# Mutating a Minibinder against the Doc Toxin of Chloroflexota

The target is the death on curing protein, Doc toxin, from Chloroflexota; the sequence shown may be only one domain of it.

Target sequence: MVSLSPASIVVIPFPFSDLSGTKLRPALVLAETGHDDWLLCQITSNAYIDPAAVRLTNAELSKGSLNTVSFARPMKLFTANIDLITKRVAVLKDETFKNILTAIIESLQENVPK

The binder is a minibinder of 92 residues.

Starting design: RLEKLLKLLEKYIRFVLSLLGVDEDNVSVDIEVYEDDDGIAVLAALSMKDKDGNKYFSAITAEYKDGVITVNVKVFDAKTGKLLASLTVEEQ

Predicted complex (target, then binder):
Amino acid sequence: MVSLSPASIVVIPFPFSDLSGTKLRPALVLAETGHDDWLLCQITSNAYIDPAAVRLTNAELSKGSLNTVSFARPMKLFTANIDLITKRVAVLKDETFKNILTAIIESLQENVPK
Amino acid sequence: RLEKLLKLLEKYIRFVLSLLGVDEDNVSVDIEVYEDDDGIAVLAALSMKDKDGNKYFSAITAEYKDGVITVNVKVFDAKTGKLLASLTVEEQ
């Protein structure tokens, strides 16, 4: 059994909304949420209309590789059960992971009541 | 080693179709390859529909690492996302 850790980039199967197909998608692991569920950040090859996207190339990785230039979307968070995680394909460098966490935190802090 | 992994992937795709009673005409497949310092993996995502209209998706991994080939197969109910079956096999 392989332990999952924050800063890992994983691949998971994403079925289309009409269930006509399923595509493999990367995601960034942020935190364990209990009951084998994990909080993840969407990764996409197309950061169209996302001003908060963080660009990822192999230079941002401490391990593994990405097949293409990718973008982490700090505003696109979701949960998934560990059973959906197909493979860990990369790990972010500490600095890059901190930058993404900071973007998420700053976005949330903008909405703290005064 | 990629060729052997792809052959294993095809074998286990066929296994999943047979297990679920799904015709080849009712399957779609997305395949990706990942290679790093540690090894090489071929991943498949499948969408499937059986004769009764039940829908499933599957993730299949064939990975070569440290001289060992491991195949993992997971099948999910497409409507609920619930894991229906899981298999891990060490191939030679």

The site on the target combines strand residues (V11, P13, P15, T22, K23, L24, V89), loop residues (L19, S20, G21, S65, N67, I85, T86, K87) and a short helical stretch (I82, D83, L84). It is mostly nonpolar, with lysines at K23 and K87 and an acid at D83. The binder meets it mainly with its strands. Strand 1 runs past the target's K23, L24 and N67, strand 2 past T22, L24 and K87, strand 3 past P13, P15 and L19, and strand 4 reaches D83 and L84.

All structures and outcomes below are computed; none has been measured. Each trial mutates the best design so far and is compared with it.

## Trial 1: F76→Q

F76 sits on strand 4 of the binder, where its aromatic ring packs against the target's D83 and L84. The mutation puts a polar, uncharged side chain in its place.

F76→Q is predicted to be strongly harmful, and the best design so far stays as it was. The variant has no reliable modelled placement on the target, so no new contacts can be read. A likely reason is that glutamine cannot replace the nonpolar surface that phenylalanine offers L84.

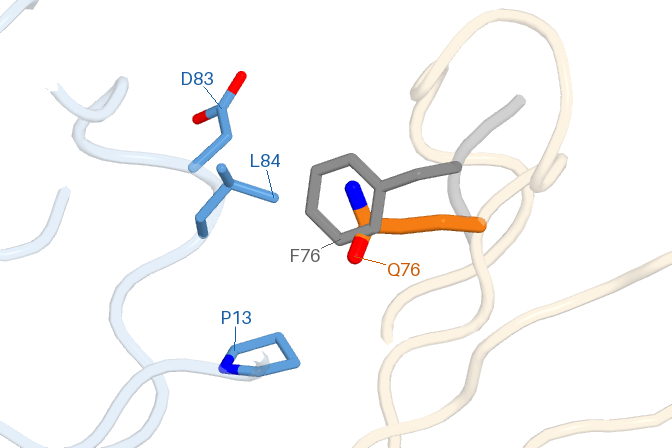
F76→Q on binder strand 4, near the target's P13, D83 and L84, with the old side chain in gray, the new one in orange and the target's residues in blue. The close-ups each come from a single predicted structure, whose polar contacts are dashed; a bond that most other predictions lack is treated as absent in the text.

## Trial 2: F57→G and E63→Q

Both residues lie on strand 3. F57 packs on the target's P13, P15, T22 and L84, while E63 forms a salt bridge with the target's K87. The first mutation removes a side chain; the second keeps a similar shape but drops the charge.

Together they are predicted to be harmful, and neither is kept. G57 only grazes the target's F16, and Q63 makes slight contact with K87. Nearby, S47 loses its contacts with the target's G21 and K55 loses L19, though A45 gains P13 and F76 gains F16. The lost nonpolar side chain and the lost charge may both contribute; the pair does not separate them.

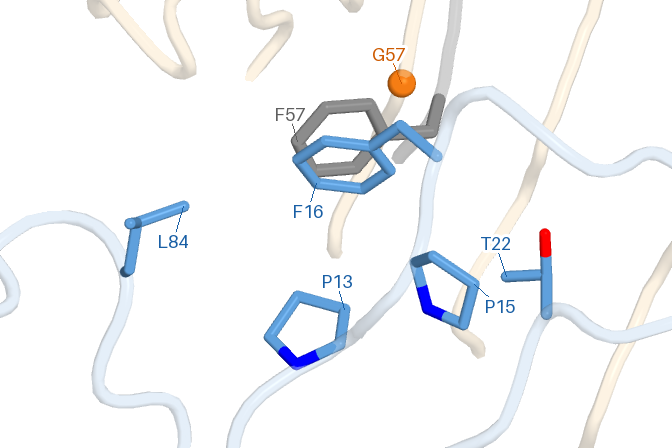
F57→G on binder strand 3, with the target's P13, P15, F16, T22 and L84.

## Trial 3: D36→S, A44→V and L83→Y

D36 on strand 1 and A44 on strand 2 have only marginal contact with the target, at G64 and L24 respectively. L83, in a loop, packs on the target's D83. The mutations remove a charge, add some bulk and introduce a larger aromatic side chain.

The prediction for this trio is strongly harmful, so the best design so far is unchanged. No trustworthy placement emerges, and the new contacts remain unknown. L83 has the clearest contact to lose, but the trial cannot say which mutation does the damage.

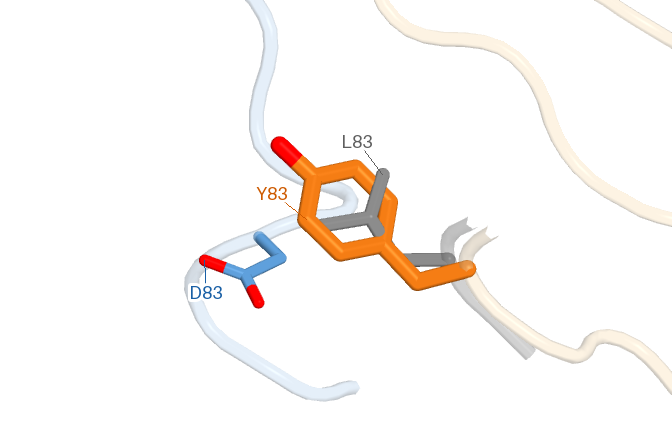
L83→Y in a binder loop, beside the target's D83.

## Trial 4: S28→Q, E35→Y and K55→L

S28 on strand 1 lightly touches the target's S20, G21 and T22. E35, on the same strand, uses its backbone to hydrogen-bond with S65. K55 on strand 3 packs on L19.

This combination is predicted to be harmful and is dropped. The mutated positions change little: Q28 still brushes S20 and G21, the backbone bond at Y35 survives, and L55 still packs on L19. The losses are elsewhere, as S47 gives up its hydrogen bond to the backbone of the target's G21, A78 leaves L19 and L83 leaves D83. These may explain the result, but not which mutation causes them.

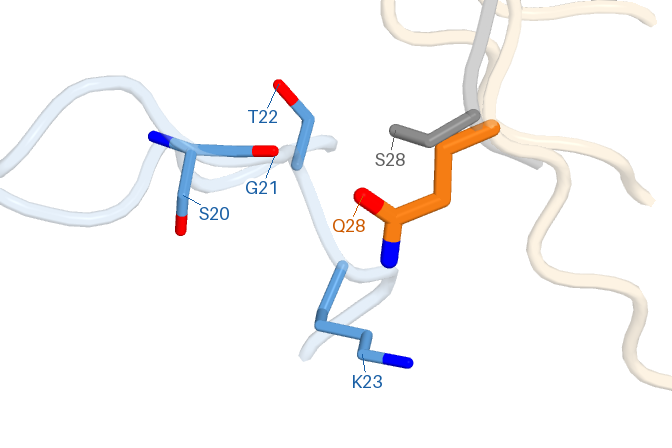
S28→Q on binder strand 1, with the target's S20, G21, T22 and K23.

## Trial 5: T61→V and K79→R

T61 on strand 3 lies at the margin of the target's T86, and K79, in a loop, is equally marginal to L19. Valine is close to threonine in size but lacks the hydroxyl; arginine keeps lysine's positive charge.

The two mutations are predicted to be helpful, and both are carried forward in a new best design so far. V61 and R79 touch the same target residues as before, just as lightly. The contacts therefore do not explain the gain, and neither mutation can be credited alone.

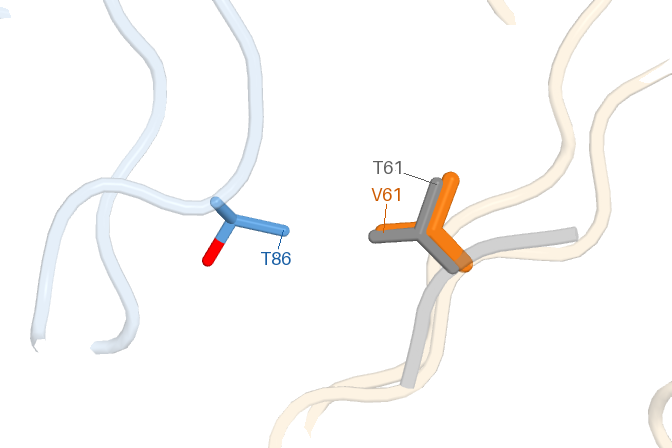
T61→V on binder strand 3, beside the target's T86.

## Trial 6: A45→V

A45, on strand 2, packs its small side chain on the target's T22 and L24. Valine is also nonpolar, but bulkier.

On its own, this mutation is predicted to be harmful, and alanine is retained. V45 still packs on T22 and L24, and L43 gains contact with L24. On strand 1, however, D30 loses both its packing on the target's K23 and its hydrogen bond to the backbone of L24, and V33 loses its backbone hydrogen bond to N67. The extra bulk may be shifting the binder slightly, at the expense of strand 1.

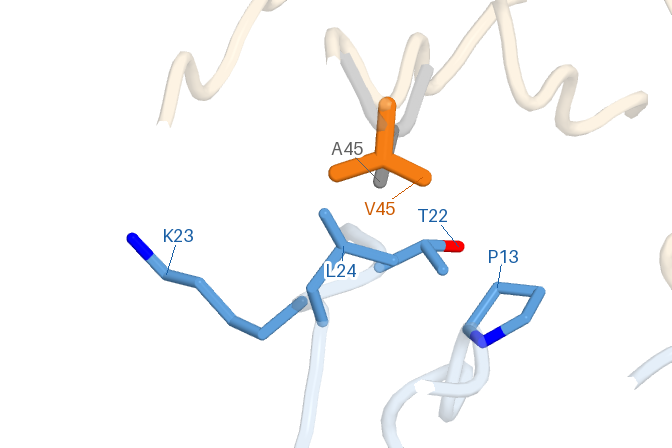
A45→V on binder strand 2, with the target's P13, T22, K23 and L24.

## Trial 7: A41→G

A41 is on strand 2, where its methyl group packs on the target's K87. Glycine removes that group and nothing else.

Small as it is, the mutation is predicted to be strongly harmful, and A41 stays. The variant cannot be placed with confidence, so its contacts are unknown. Besides losing the methyl contact, glycine is more flexible than alanine and so less suited to a strand, which may be part of the reason.

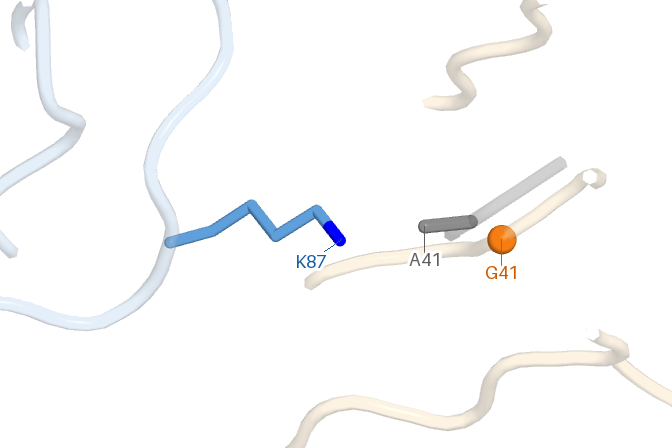
A41→G on binder strand 2, beside the target's K87.

## Trial 8: L43→R, E63→K and L83→F

L43 on strand 2 packs on the target's V11, T86 and K87. E63 on strand 3 forms a salt bridge with the same K87, and L83 packs on D83 from its loop. Two of the mutations introduce positive charge; the third swaps one nonpolar side chain for a larger one.

The trio is predicted to be strongly harmful, and none of it is carried forward. The model gives no dependable placement. R43 and K63 would both bring positive charge towards the positively charged K87, so repulsion is a plausible cause, although F83 cannot be cleared or blamed.

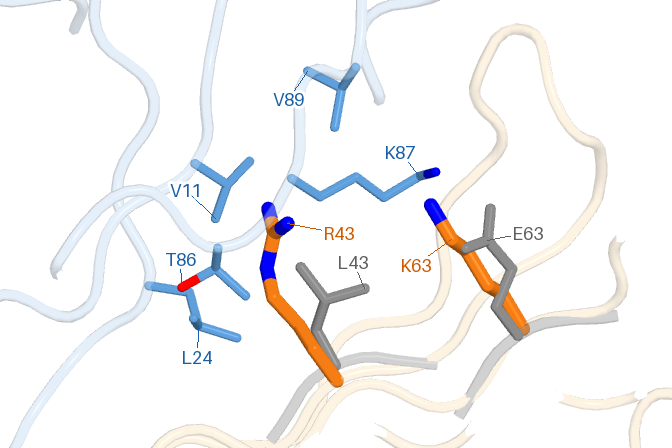
L43→R and E63→K, laid onto the earlier design's pose, with the target's V11, L24, T86, K87 and V89.

## Trial 9: D36→E, L43→I and S47→D

D36 on strand 1 barely reaches the target's G64. On strand 2, L43 packs on V11, T86 and K87, while S47 packs on G21 and its side chain hydrogen-bonds with T22 and with the backbone of G21 and T22. The mutations lengthen an acid, reshape a nonpolar side chain and turn a neutral one negative.

Again the prediction is strongly harmful, and the best design so far stands. Without a confident placement, the new contacts cannot be described. The new charge at position 47 is the largest chemical change and a reasonable suspect, but the trial does not isolate it.

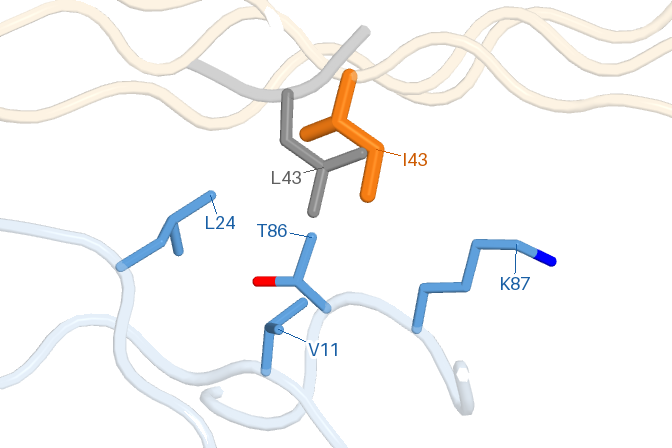
L43→I on binder strand 2, with the target's V11, L24, T86 and K87.

## Trial 10: F57→Q and K74→N

In the best design so far, F57 packs on the target's P13, P15 and L84. K74, on strand 4, hydrogen-bonds through its side chain to the backbone of D83. One mutation makes a nonpolar position polar; the other shortens a side chain and removes its positive charge.

The pair is predicted to be strongly harmful and is not kept. Its placement is too uncertain for contacts to be read. Glutamine is a poor match for a surface of prolines and leucine, which may account for part of the loss; the share due to N74 is unknown.

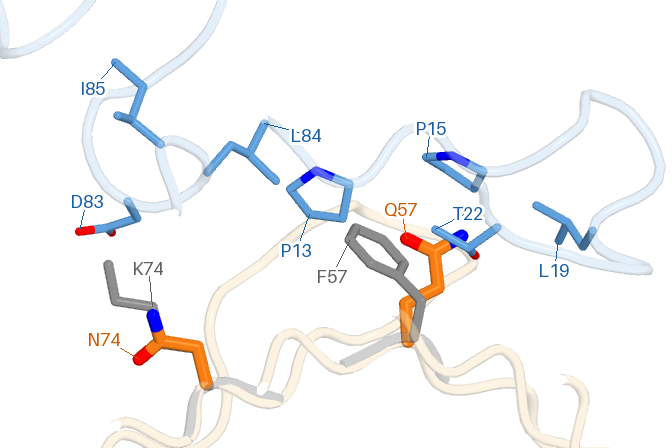
F57→Q and K74→N, laid onto the earlier design's pose, with the target's P13, P15, L19, T22, D83, L84 and I85.

## Trial 11: D30→I, Y34→L and L83→E

D30 and Y34 are on strand 1. D30 packs on the target's K23 and hydrogen-bonds through its side chain to the backbone of L24; Y34 packs on V11, N67 and V89. L83 packs on D83. The mutations remove an acid, replace an aromatic ring and add an acid in the loop.

Taken together, they are predicted to be strongly harmful, and all three are dropped. No new contacts can be trusted. The charges look unfavorable, since I30 gives up an acid beside K23 and E83 would place one near D83, but the three effects remain mixed.

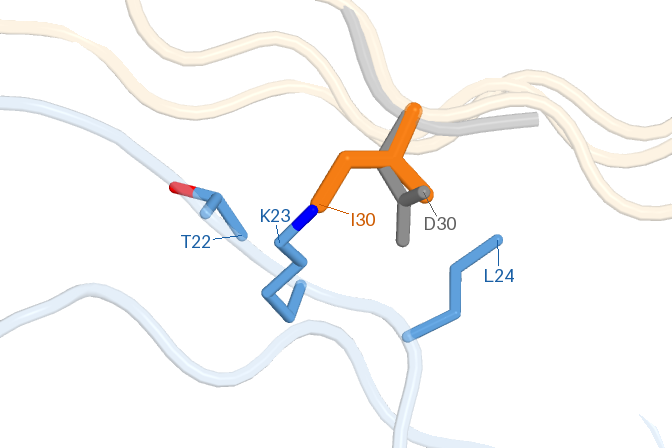
D30→I on binder strand 1, laid onto the earlier design's pose, with the target's T22, K23 and L24.

## Trial 12: A45→Q

A45 still packs on the target's T22 and L24. Here a long, polar side chain takes its place.

This single mutation is predicted to be strongly harmful, a larger loss than valine caused at the same position. The best design so far keeps A45. The variant has no reliable placement. Size probably counts against both replacements, and glutamine adds polarity beside L24.

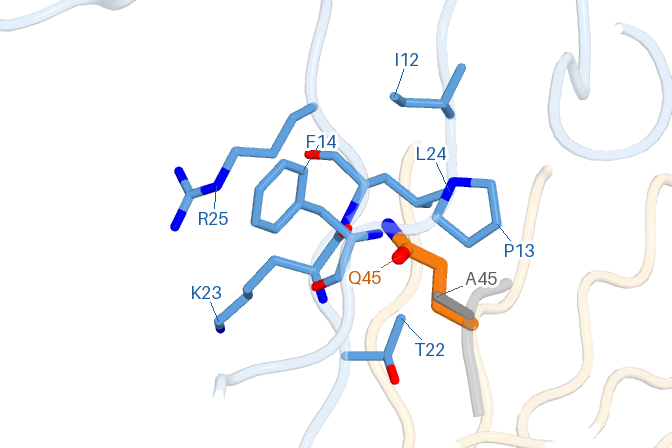
A45→Q on binder strand 2, laid onto the earlier design's pose, with the target's I12, P13, F14, T22, K23, L24 and R25.

## Trial 13: K55→H and F57→M

Both positions are on strand 3: K55 packs on the target's L19, and F57 on P13, P15 and L84. Histidine is shorter than lysine and has an aromatic ring; methionine is nonpolar and flexible, without a ring.

The pair is predicted to be helpful, and both mutations enter the best design so far. H55 keeps L19. M57 keeps P13 and P15 and packs on T22 instead of L84, while A59 loses its packing on P13. Methionine probably works because it remains large and nonpolar, but the gain belongs to the pair.

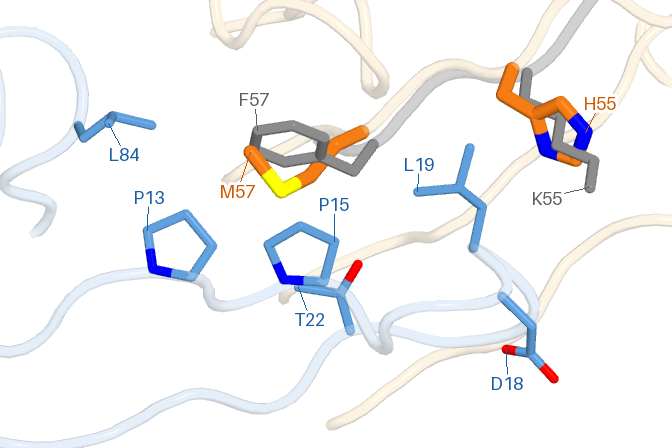
F57→M and K55→H on binder strand 3, with the target's P13, P15, D18, L19, T22 and L84.

## Trial 14: G81→L

G81 lies in a loop and has no steady contact with the target. Leucine gives this position a sizeable nonpolar side chain.

The mutation is predicted to be helpful and is carried forward. L81 packs on the target's P15 and L84, and this new nonpolar contact is the likely reason. S47 also rearranges: its side chain now hydrogen-bonds to the backbone of L19 and packs on T22, giving up its hydrogen bonds to G21 and T22.

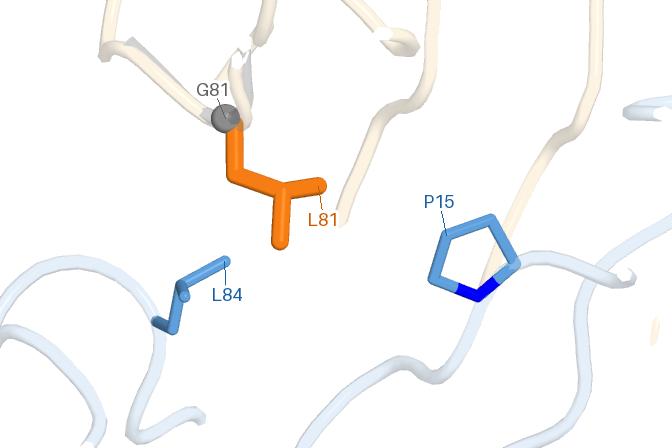
G81→L in a binder loop, with the target's P15 and L84.

## Trial 15: S28→T, A59→T and S86→R

S28 on strand 1 skims the target's S20, G21 and T22. A59 on strand 3 has slight contact with P13 and T86, and S86 on strand 5 has no steady contact. The mutations add a methyl group, a larger polar side chain and a long positive one.

All three are carried forward, as the set is predicted to be helpful. T28 hydrogen-bonds through its side chain to the backbone of S20, T59 packs on P13 and T86, and R86 lightly touches D83. S47 also regains its hydrogen bonds to G21 and T22. The added contacts plausibly explain the gain, without showing which mutation matters most.

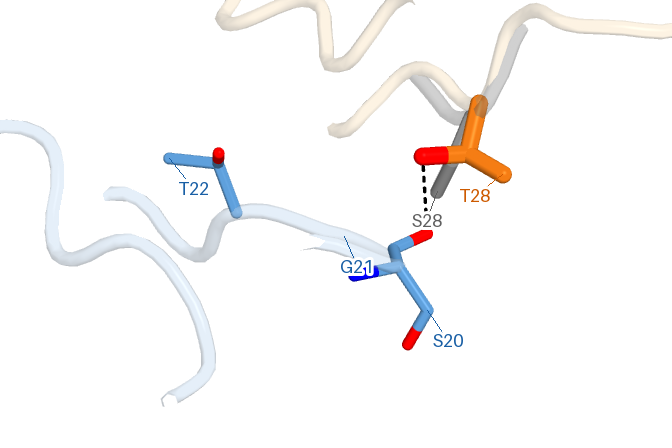
S28→T on binder strand 1, with the target's S20, G21 and T22.

## Trial 16: L43→N and R86→K

L43 packs on the target's V11, T86 and K87, and R86 makes its light contact with D83. Asparagine makes position 43 polar; lysine keeps the positive charge at 86.

The pair is predicted to be harmful, and the best design so far is unchanged. N43 gains a hydrogen bond to T86 but no longer packs on V11 or K87, and K86 has no steady contact. Y34 trades N67 for K87, and V33 loses its backbone hydrogen bond to N67. The lost nonpolar packing at 43 is a likely contributor, though R86→K is not excluded.

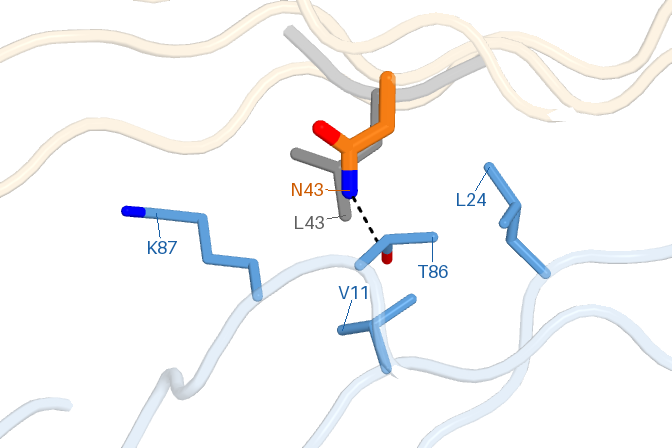
L43→N on binder strand 2, with the target's V11, L24, T86 and K87.

## Trial 17: S47→A and Q92→N

S47 packs on the target's G21 and hydrogen-bonds through its side chain to T22 and to the backbone of G21 and T22. Q92, in a loop, has no steady contact. Alanine removes the hydroxyl; asparagine is a slightly shorter relative of glutamine.

The pair is predicted to be harmless, with no clear change either way, and is not carried forward. A47 loses the hydrogen bonds but packs on G21 and T22, while A45 loses T22. N92 remains out of contact. The retained packing may offset the lost hydrogen bonds.

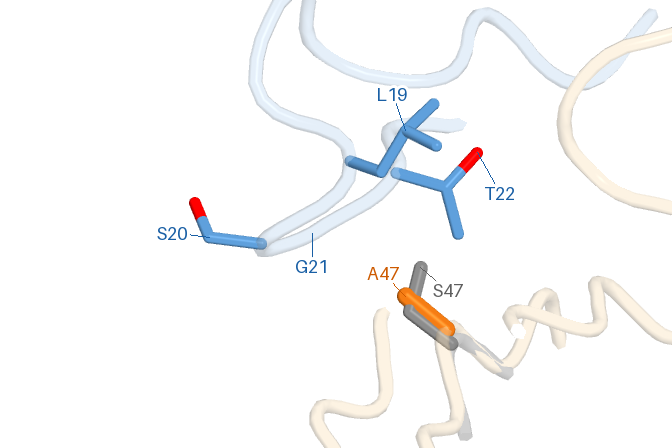
S47→A on binder strand 2, with the target's L19, S20, G21 and T22.

## Trial 18: G21→N and V75→I

This G21 belongs to the binder, not the target. Neither it nor V75, on strand 4, has steady contact with the target.

These mutations are also predicted to be harmless, leaving the best design so far as it was. N21 and I75 still make no steady contact, which fits the lack of a clear effect.

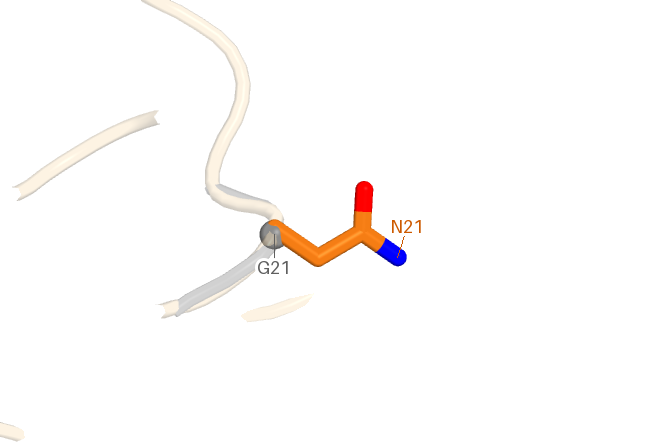
G21→N in a binder loop, with no target residue close enough to be drawn.

## The final design

The overall best is the design reached in Trial 15, which is predicted to be far better than the start. It carries T61→V, K79→R, K55→H, F57→M, G81→L, S28→T, A59→T and S86→R.

Final design: RLEKLLKLLEKYIRFVLSLLGVDEDNVTVDIEVYEDDDGIAVLAALSMKDKDGNHYMSTIVAEYKDGVITVNVKVFDARTLKLLARLTVEEQ

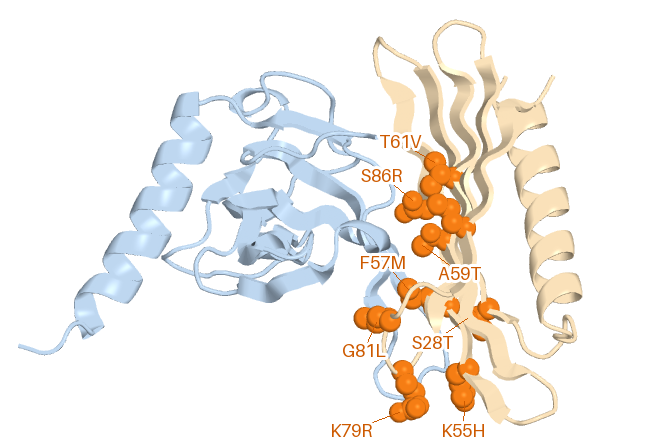
The whole final complex, with the target in pale blue, the binder in pale orange and the side chains that differ from the start as orange spheres.

## What this target wants from a binder

The predictions favor a nonpolar core. Position 57 needs a large nonpolar side chain facing the target's P13 and P15: methionine is accepted, while glycine and glutamine each appear in losing pairs. F76 suits D83 and L84, and glutamine alone fails there. Leucine at 81 adds useful contact with P15 and L84. L43 is best kept, since arginine, isoleucine and asparagine all occur in losing combinations, though never alone.

Size matters on strand 2. Position 45 favors alanine over valine or glutamine, and position 41 favors alanine over glycine. At 47, serine and alanine appear equally acceptable; aspartate is doubtful.

Charge should complement the target. An acid at 63 suits K87 and an acid at 30 suits K23, while K74 reaches the backbone of D83. Their replacements all fail in company, so these lessons are less certain. The same caution applies to Y34 and L83. At the edges, threonine at 28 and 59 and histidine at 55 are compatible with the best predictions, but their separate contributions are unknown.

What to avoid, then, is polarity in the nonpolar core, bulk at 45, glycine at 41 and positive charge near K87.